A surface that mixes exposed hydrophobic side chains with charged ones poses a double problem: a binder must cover the nonpolar groups without stranding the charges beside them. The site considered here, on a PBP domain-containing protein from Chromatiaceae, was of this kind. A helix displayed phenylalanine and valine next to an aspartate and several arginines, and more arginines lay nearby.

The target sequence was: MIVTPLLLPKRFFPTMARASWASRRPFRRILLCLAMTGGLAHGQEVIVNSDVHLDAIDRNFARLLITMRMPQWPDKRPVTVFVLPDNNPVHESFAKRVLEVYPYQLRRTWDRQVFSGTGQAPRQVANEQEMIERVSQTAGAVGYVSSPPDTDLVKVLEVEK

The starting binder, a nanobody, was: DVQLVESGGGLVQPGGSLRLSCAASGRISSIYIMGWFRQAPGKEREFVVAINSRGDIIDAVSLEGRFTISRDNAKNTVYLQINSLRPEDTAVYYCASLVRDQGQPSGGGDYPIYWGQGTLVTVSS

Predicted structure:
Amino acid sequence: MIVTPLLLPKRFFPTMARASWASRRPFRRILLCLAMTGGLAHGQEVIVNSDVHLDAIDRNFARLLITMRMPQWPDKRPVTVFVLPDNNPVHESFAKRVLEVYPYQLRRTWDRQVFSGTGQAPRQVANEQEMIERVSQTAGAVGYVSSPPDTDLVKVLEVEK
Amino acid sequence: DVQLVESGGGLVQPGGSLRLSCAASGRISSIYIMGWFRQAPGKEREFVVAINSRGDIIDAVSLEGRFTISRDNAKNTVYLQINSLRPEDTAVYYCASLVRDQGQPSGGGDYPIYWGQGTLVTVSS
Repeated sequence: MIVTPLLLPKRFFPTMARASWASRRPFRRILLCLAMTGGLAHGQEVIVNSDVHLDAIDRNFARLLITMRMPQWPDKRPVTVFVLPDNNPVHESFAKRVLEVYPYQLRRTWDRQVFSGTGQAPRQVANEQEMIERVSQTAGAVGYVSSPPDTDLVKVLEVEK
Repeated sequence: DVQLVESGGGLVQPGGSLRLSCAASGRISSIYIMGWFRQAPGKEREFVVAINSRGDIIDAVSLEGRFTISRDNAKNTVYLQINSLRPEDTAVYYCASLVRDQGQPSGGGDYPIYWGQGTLVTVSS
């Protein structure tokens, strides 16, 4: 005699679970929206003159720019580099977090280039307001700020890891 | 102006050592970098080693660590220790200083370099 197991217990759960599951969907959407609105961390941003036709670079490219090893953009326009003072907290954070180098390593590279005659140091600005002004006024310019600028006078250049 | 006077050059045998001195005088408070260059006969002057006002050492990549710079601030003097001397180290060695005004370490201004008269190092076989 063939005995078939009863399947009735499995059907008992579907009705209750579906009703409860449907009421949870709005809650997941709210959590996702909160995560998206609160999940963006602002950090140091590379800024460029609006004539620079790039939107993103990698970290190695950023190091080449700031160490004065890349004299031209890919379209052959000259690069002009602006930096904050070595002891400026924004400079220190930019060097460590974006370039993954210490400020003294940048200074040593520039000092070697200037003293040996093999290159130049970047131009110094006093603060972030002057950084934005000089970058906006200088063709092919690159600099950095501590947070996204509130102005369209300069373009943010994304640095990918 | 800054004046630089080198001393300690001379004739040495291969494998020997030599210590050069460079004494600075004049407007010494404005000196940012002091260092050494050399010029072999028929060659261009080349950078050897330097030290900045913070004590950071700036080396030429190709010199294999045989050249050591040190500073005595009380005497306003830098020294170049040259070890394991080779015939190709034969050159006139020049002291040089980079002067910066108002502590501006970046480019965009006039940063004159002052030179000594040089001291001859001859390494003979």

All structures here were modelled, and every statement about binding is a prediction drawn from a modelled interface. Residues are numbered sequentially along each chain, not by an antibody scheme.

At the start, the target's Phe115 was surrounded by the binder's Ile33, Phe37, Phe47, Ala50, Ala96 and Leu98, while the target's Asp111 formed hydrogen bonds with the binder's Tyr32 and Asn52. Each variant carried two mutations in the binder and was compared with the template, the best design up to that point.

The first variant combined Val99Leu and Gly108Asp in CDR3, where neither original residue had a steady contact with the target. Predicted affinity rose sharply. Leu99 still had no steady contact, but Asp108 lay against the target's Arg123 and formed salt bridges with it and Arg134. A carboxylate reaching two positive side chains was the likeliest explanation, although the mutations were not tested separately. Both entered the template.

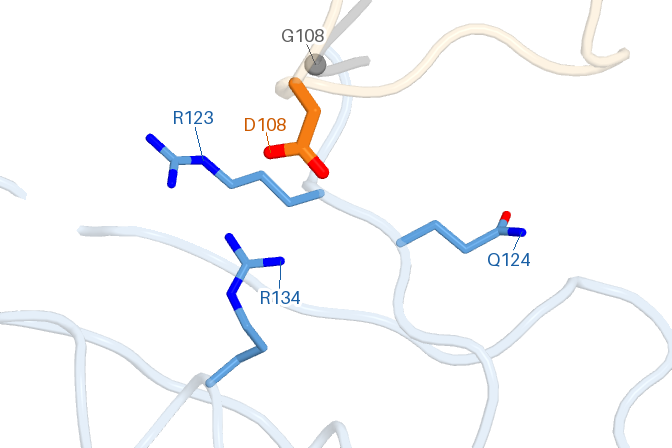
Gly108Asp near the target's Arg123, Gln124 and Arg134, with the old residue in gray, the new one in orange and the target in blue. Throughout, dashed lines are the polar contacts of just the one model drawn; the discussion ignores those that don't recur across predictions.

Ala50Val in CDR2 was paired with Ile113Leu in CDR3. Alanine had packed against the target's Phe115, which the isoleucine only grazed. The variant ranked far lower, and no reliable binding arrangement emerged. Valine's two extra methyl groups may have crowded the phenyl ring, but a contribution from Leu113 could not be excluded.

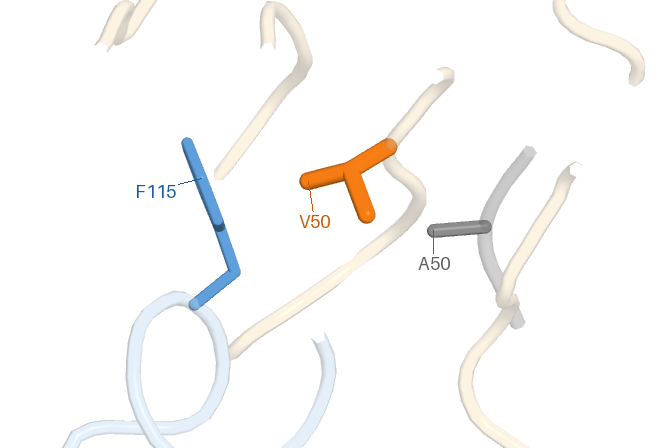
Ala50Val modelled beside the target's Phe115.

Tyr32Asp in CDR1 and Ile58Asp in CDR2 replaced two neighbors of the target's Asp111. The tyrosine had packed against it and hydrogen-bonded to it, while the isoleucine touched both it and the target's Arg112. Computed binding went down. In a shifted pose, Asp58 formed salt bridges with the target's Arg108 and Arg112, but Asp32 sat close to the like charge of Asp111. The binder's Asn52 also lost its hydrogen bond, and its Asp108 lost the bridge to Arg123. These costs apparently outweighed the new ion pairs.

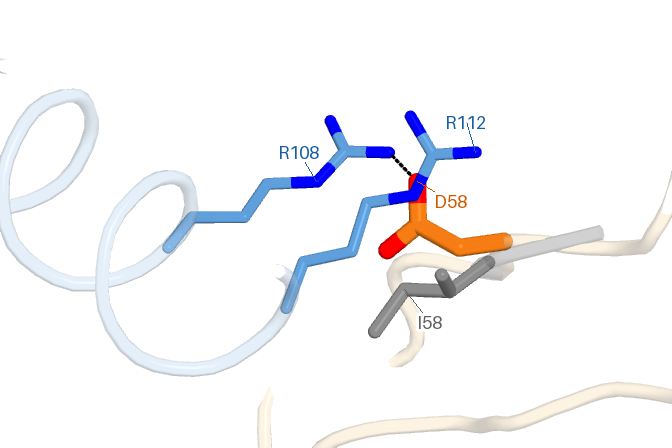
Ile58Asp with the target's Arg108 and Arg112, the template overlaid on the variant's pose.

Ala96Pro and Asp108Lys altered two CDR3 contacts, the alanine with the target's Phe115 and the aspartate with its Arg123 and Arg134. The pair was predicted to weaken binding. Pro96 still met the ring, whereas Lys108 had no steady partner. Charge reversal beside two arginines offered the simplest explanation, though proline may also have strained the backbone.

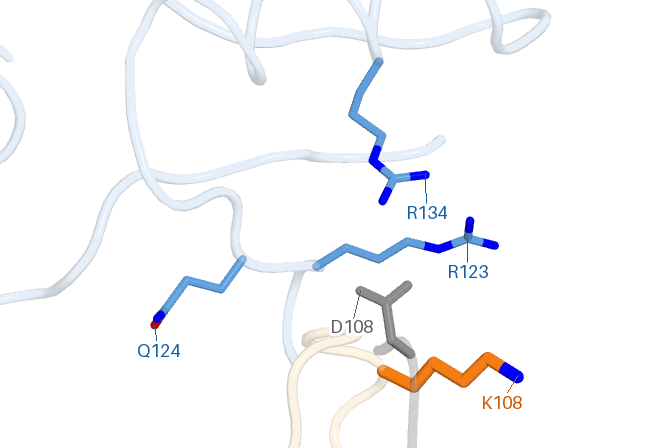
Asp108Lys near the target's Arg123, Gln124 and Arg134.

Asp59Ala changed a CDR2 residue joined to the target's Arg112 by a backbone hydrogen bond, and Leu98Phe enlarged a CDR3 residue resting on the target's Phe115. Predicted affinity fell steeply, and the model could not place the binder with confidence. A rigid ring may have fitted poorly in leucine's place, or the loss of a negative charge near Arg112 may have mattered.

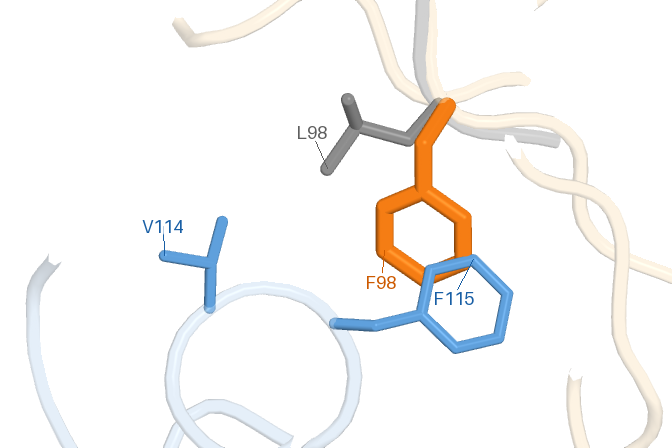
Leu98Phe beside the target's Val114 and Phe115, overlaid on the template's pose.

Gly35Glu in CDR1 was combined with Tyr111Lys in CDR3. The glycine had been at the margin of the target's Phe115, and the tyrosine had no steady target contact. This variant ranked much lower and yielded no dependable pose. Glutamate would have brought bulk and charge into the nonpolar surroundings of the ring, a plausible but unconfirmed cause.

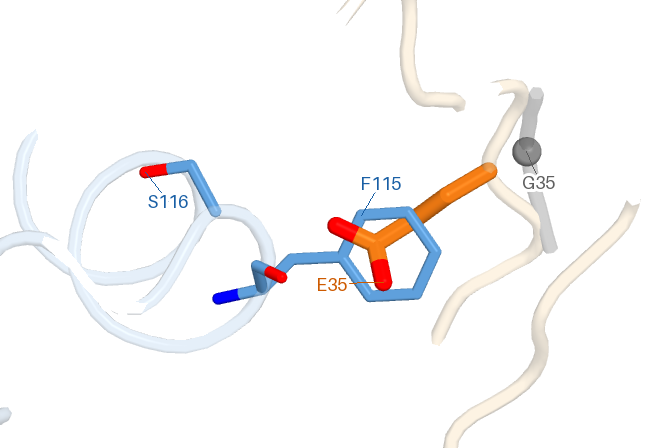
Gly35Glu near the target's Phe115 and Ser116, overlaid on the template's pose.

Leu98Val shortened a side chain touching the target's Phe115, while Tyr111Leu replaced the same CDR3 tyrosine, which had no steady partner. Together they were predicted to destabilize the complex. Val98 nevertheless still reached Phe115, and Leu111 gained a contact with the target's Val114. The contacts alone did not account for the decline.

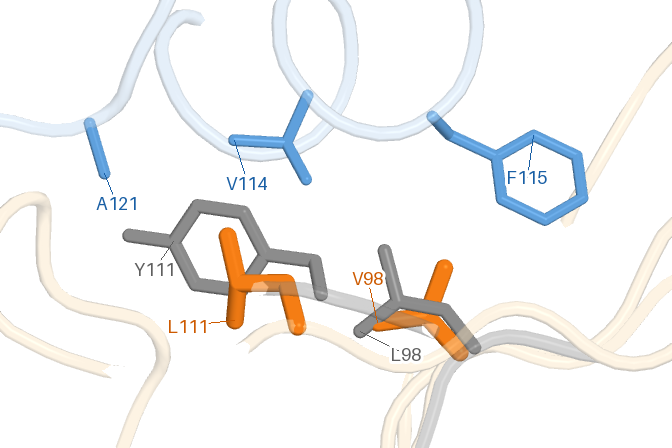
Leu98Val and Tyr111Leu with the target's Val114, Phe115 and Ala121.

Ile57Asp and Ile58Leu changed adjacent CDR2 residues. The first isoleucine had only brushed the target's Arg108, and the second lay on its Asp111 and Arg112. Computed binding went up substantially. Leu58 kept both contacts and extended to Arg108, while the binder's Asp56 gained packing against Arg108 and its Pro105 against the target's Val114. Leucine's shape may have suited the aliphatic stems of the arginines. Asp57 remained peripheral, though its charge may have complemented this basic patch. Both mutations were carried forward.

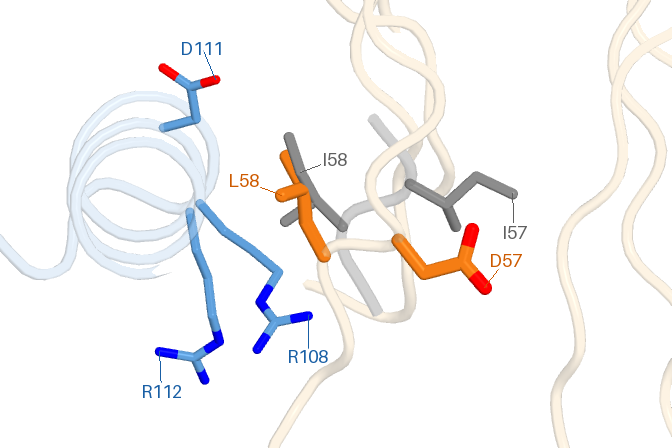
Ile58Leu and Ile57Asp with the target's Arg108, Asp111 and Arg112.

In CDR3, Gln104Ser and Asp108Ser replaced a glutamine lying against the target's Arg107 and the aspartate paired with its Arg123. The variant ranked lower than the new template. Neither serine held a steady contact. The binder's Pro105 also left the target's Val114, and its Gly107 lost a backbone hydrogen bond to the target's Ala121, suggesting that the longer side chains had helped to anchor the loop.

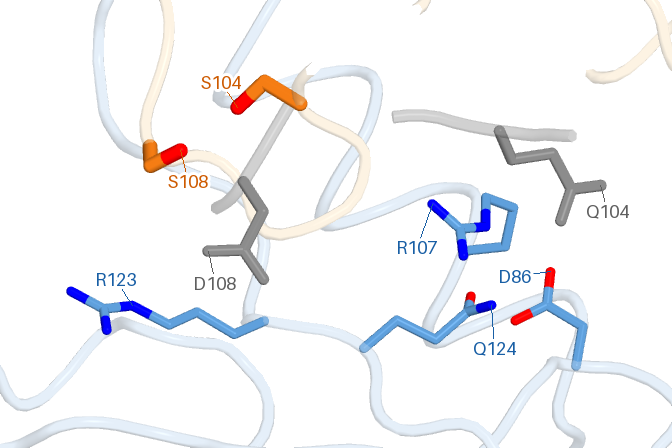
Asp108Ser and Gln104Ser with the target's Asp86, Arg107, Arg123 and Gln124.

Tyr32Lys exchanged a hydrogen-bonding partner of the target's Asp111 for a positive residue, and Asp56Glu lengthened a CDR2 side chain touching the target's Arg108. Predicted affinity dropped markedly. The pose shifted, and although Glu56 formed a salt bridge with Arg108 and the binder's Arg100 formed one with Asp111, Lys32 hardly reached that aspartate. The hydrogen bond from the binder's Asn52 was also lost. As with Tyr32Asp, a charged residue seemed unable to replace tyrosine's combination of packing and hydrogen bonding.

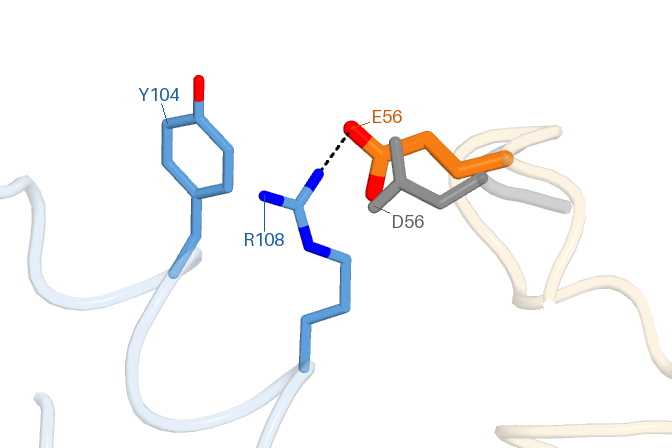
Asp56Glu with the target's Tyr104 and Arg108, the template overlaid on the variant's pose.

Leu98Tyr and Gln104Trp placed aromatic rings at CDR3 positions that had touched the target's Phe115 and Arg107, respectively. They were predicted to weaken binding greatly. Tyr98 remained against Phe115, but Trp104 lay on the target's Gln124 instead of Arg107. The large rings may have fitted poorly, although the contacts did little to explain so large a loss.

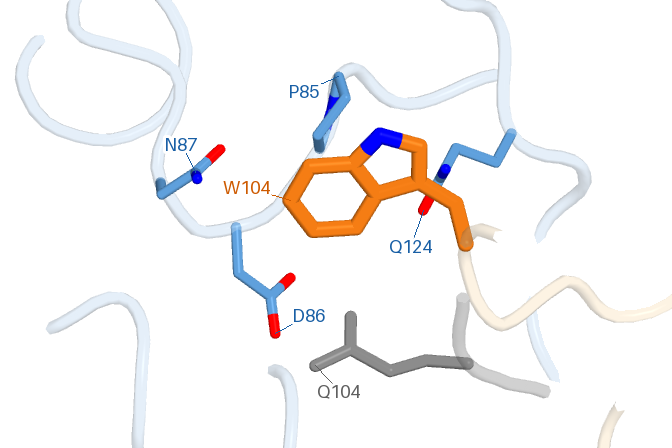
Gln104Trp near the target's Pro85, Asp86, Asn87 and Gln124, the template overlaid on the variant's pose.

Asp56Lys and Leu58Glu altered two CDR2 residues lying against the target's Arg108, with the leucine also covering its Asp111 and Arg112. Computed binding went far down, and no trustworthy pose was found. Lysine would have brought positive charge toward Arg108, and glutamate would have put negative charge in place of nonpolar packing near Asp111. Either could have been responsible.

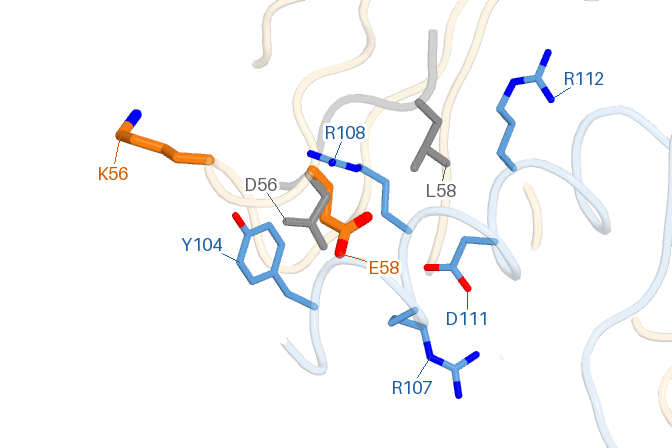
Leu58Glu and Asp56Lys with the target's Tyr104, Arg107, Arg108, Asp111 and Arg112, overlaid on the template's pose.

Gln104Pro and Gly109Tyr both lay in CDR3, where the glutamine touched the target's Arg107 and the glycine had no steady contact. This combination was predicted to stabilize the complex. Pro104 preserved the packing on Arg107, and the neighboring Pro105 gained a contact with the target's Asp111. Tyr109 found no steady partner. Introducing proline and removing glycine both restrict a backbone, so the loop may have been held closer to its bound shape. The variant became the template.

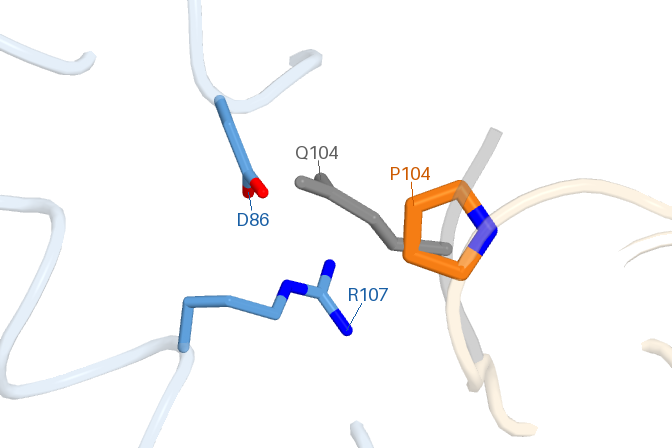
Gln104Pro with the target's Asp86 and Arg107.

Asp57His changed the CDR2 residue at the edge of the target's Arg108. Its companion, Pro105Trp, replaced a CDR3 proline that packed on the target's Asp111 and Val114 and made a backbone hydrogen bond to its Arg107. The variant ranked far lower. His57 stayed peripheral, while Trp105 had no steady contact in the shifted pose. The binder's Pro104 lost its contact with Arg107, and its Gly107 lost the hydrogen bond to Ala121. The compact proline had probably helped to seat this whole segment.

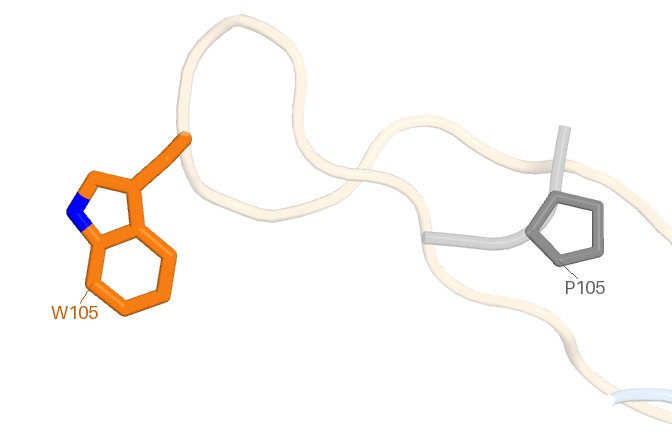
Pro105Trp, with the template overlaid on the variant's pose.

Asn52Arg in CDR2 replaced a hydrogen-bonding partner of the target's Asp111, and Leu98Tyr again enlarged the residue against its Phe115. Predicted affinity fell. Arg52 formed a salt bridge with Asp111 but also pressed against the like-charged Arg108 of the target, from which the binder's Asp56 withdrew. Tyr98 kept its contact with Phe115. Repulsion may have offset the new ion pair, though the tyrosine could have shared the blame.

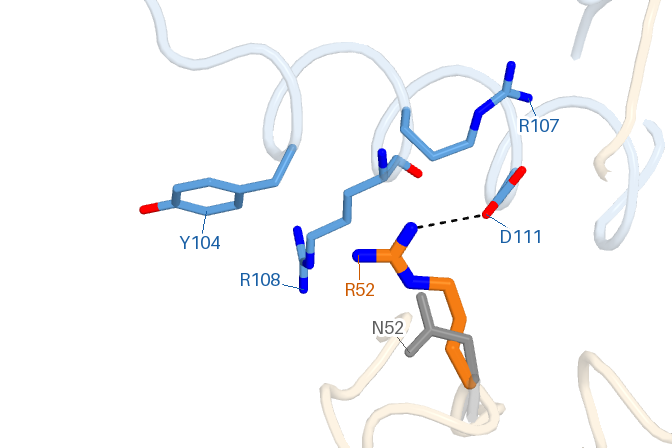
Asn52Arg with the target's Tyr104, Arg107, Arg108 and Asp111, the template overlaid on the variant's pose.

Ile33Glu in CDR1 and Ile113Trp in CDR3 changed two residues that both packed on the target's Phe115 in this template, with Ile33 also touching its Asp111. The pair was predicted to destabilize the complex severely, and the binder's placement became uncertain. Glutamate would have set a carboxylate between an acid and a hydrophobic ring, while tryptophan may have overfilled the space.

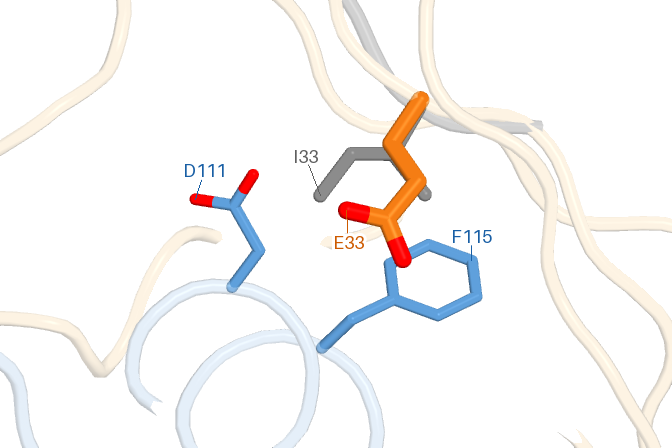
Ile33Glu with the target's Asp111 and Phe115, overlaid on the template's pose.

Ser106Gly and Asp108Gly removed two CDR3 side chains. The serine had lightly touched the target's Ala121 and Pro122, while the aspartate paired with its Arg123 and hydrogen-bonded to the backbone of its Gln124. Computed binding went down. Gly106 only skimmed Pro122, and Gly108 had no steady contact. The binder's Pro105 lost its packing, and its Gly107 the bond to Ala121. A more flexible loop without its charged anchor was the probable cause.

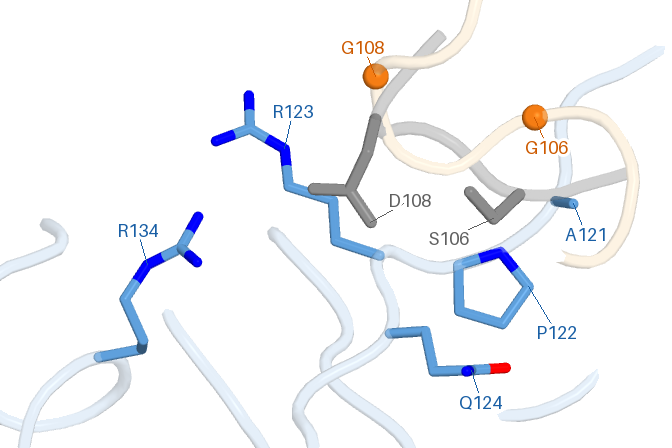
Asp108Gly and Ser106Gly with the target's Ala121, Pro122, Arg123, Gln124 and Arg134.

The best design was therefore the template carrying Ile57Asp, Ile58Leu, Val99Leu, Gln104Pro, Gly108Asp and Gly109Tyr. It ranked far higher than the starting nanobody, and its interface was modelled with confidence.

Its sequence was: DVQLVESGGGLVQPGGSLRLSCAASGRISSIYIMGWFRQAPGKEREFVVAINSRGDDLDAVSLEGRFTISRDNAKNTVYLQINSLRPEDTAVYYCASLLRDQGPPSGDYDYPIYWGQGTLVTVSS

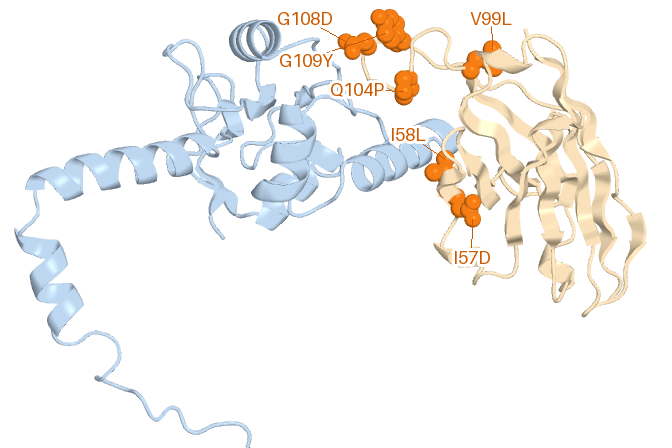
The final complex, with the target in pale blue, the binder in pale orange and the side chains that differ from the start as orange spheres.

Because mutations came in pairs, preferences at single positions remained inferences. The predictions favored keeping the nonpolar enclosure of the target's Phe115, built from the binder's Ile33, Phe37, Phe47, Ala50, Ala96, Leu98 and Ile113. Every variant that resized or added charge to this lining ranked lower. At the target's Asp111, they favored the neutral hydrogen-bond donors Tyr32 and Asn52, with the binder's Leu58 lying across that aspartate and the flanking Arg108 and Arg112, and its Asp56 beside Arg108.

In CDR3, the predictions favored compact, rigid prolines at 104 and 105 against the target's helix, backbone hydrogen bonds from Gly107 to the target's Ala121 and Pro122, and an aspartate at 108 facing the target's Arg123. They disfavored tryptophan in place of either proline, positive charge directed at the target's arginines, and salt bridges gained at the expense of existing packing and hydrogen bonds.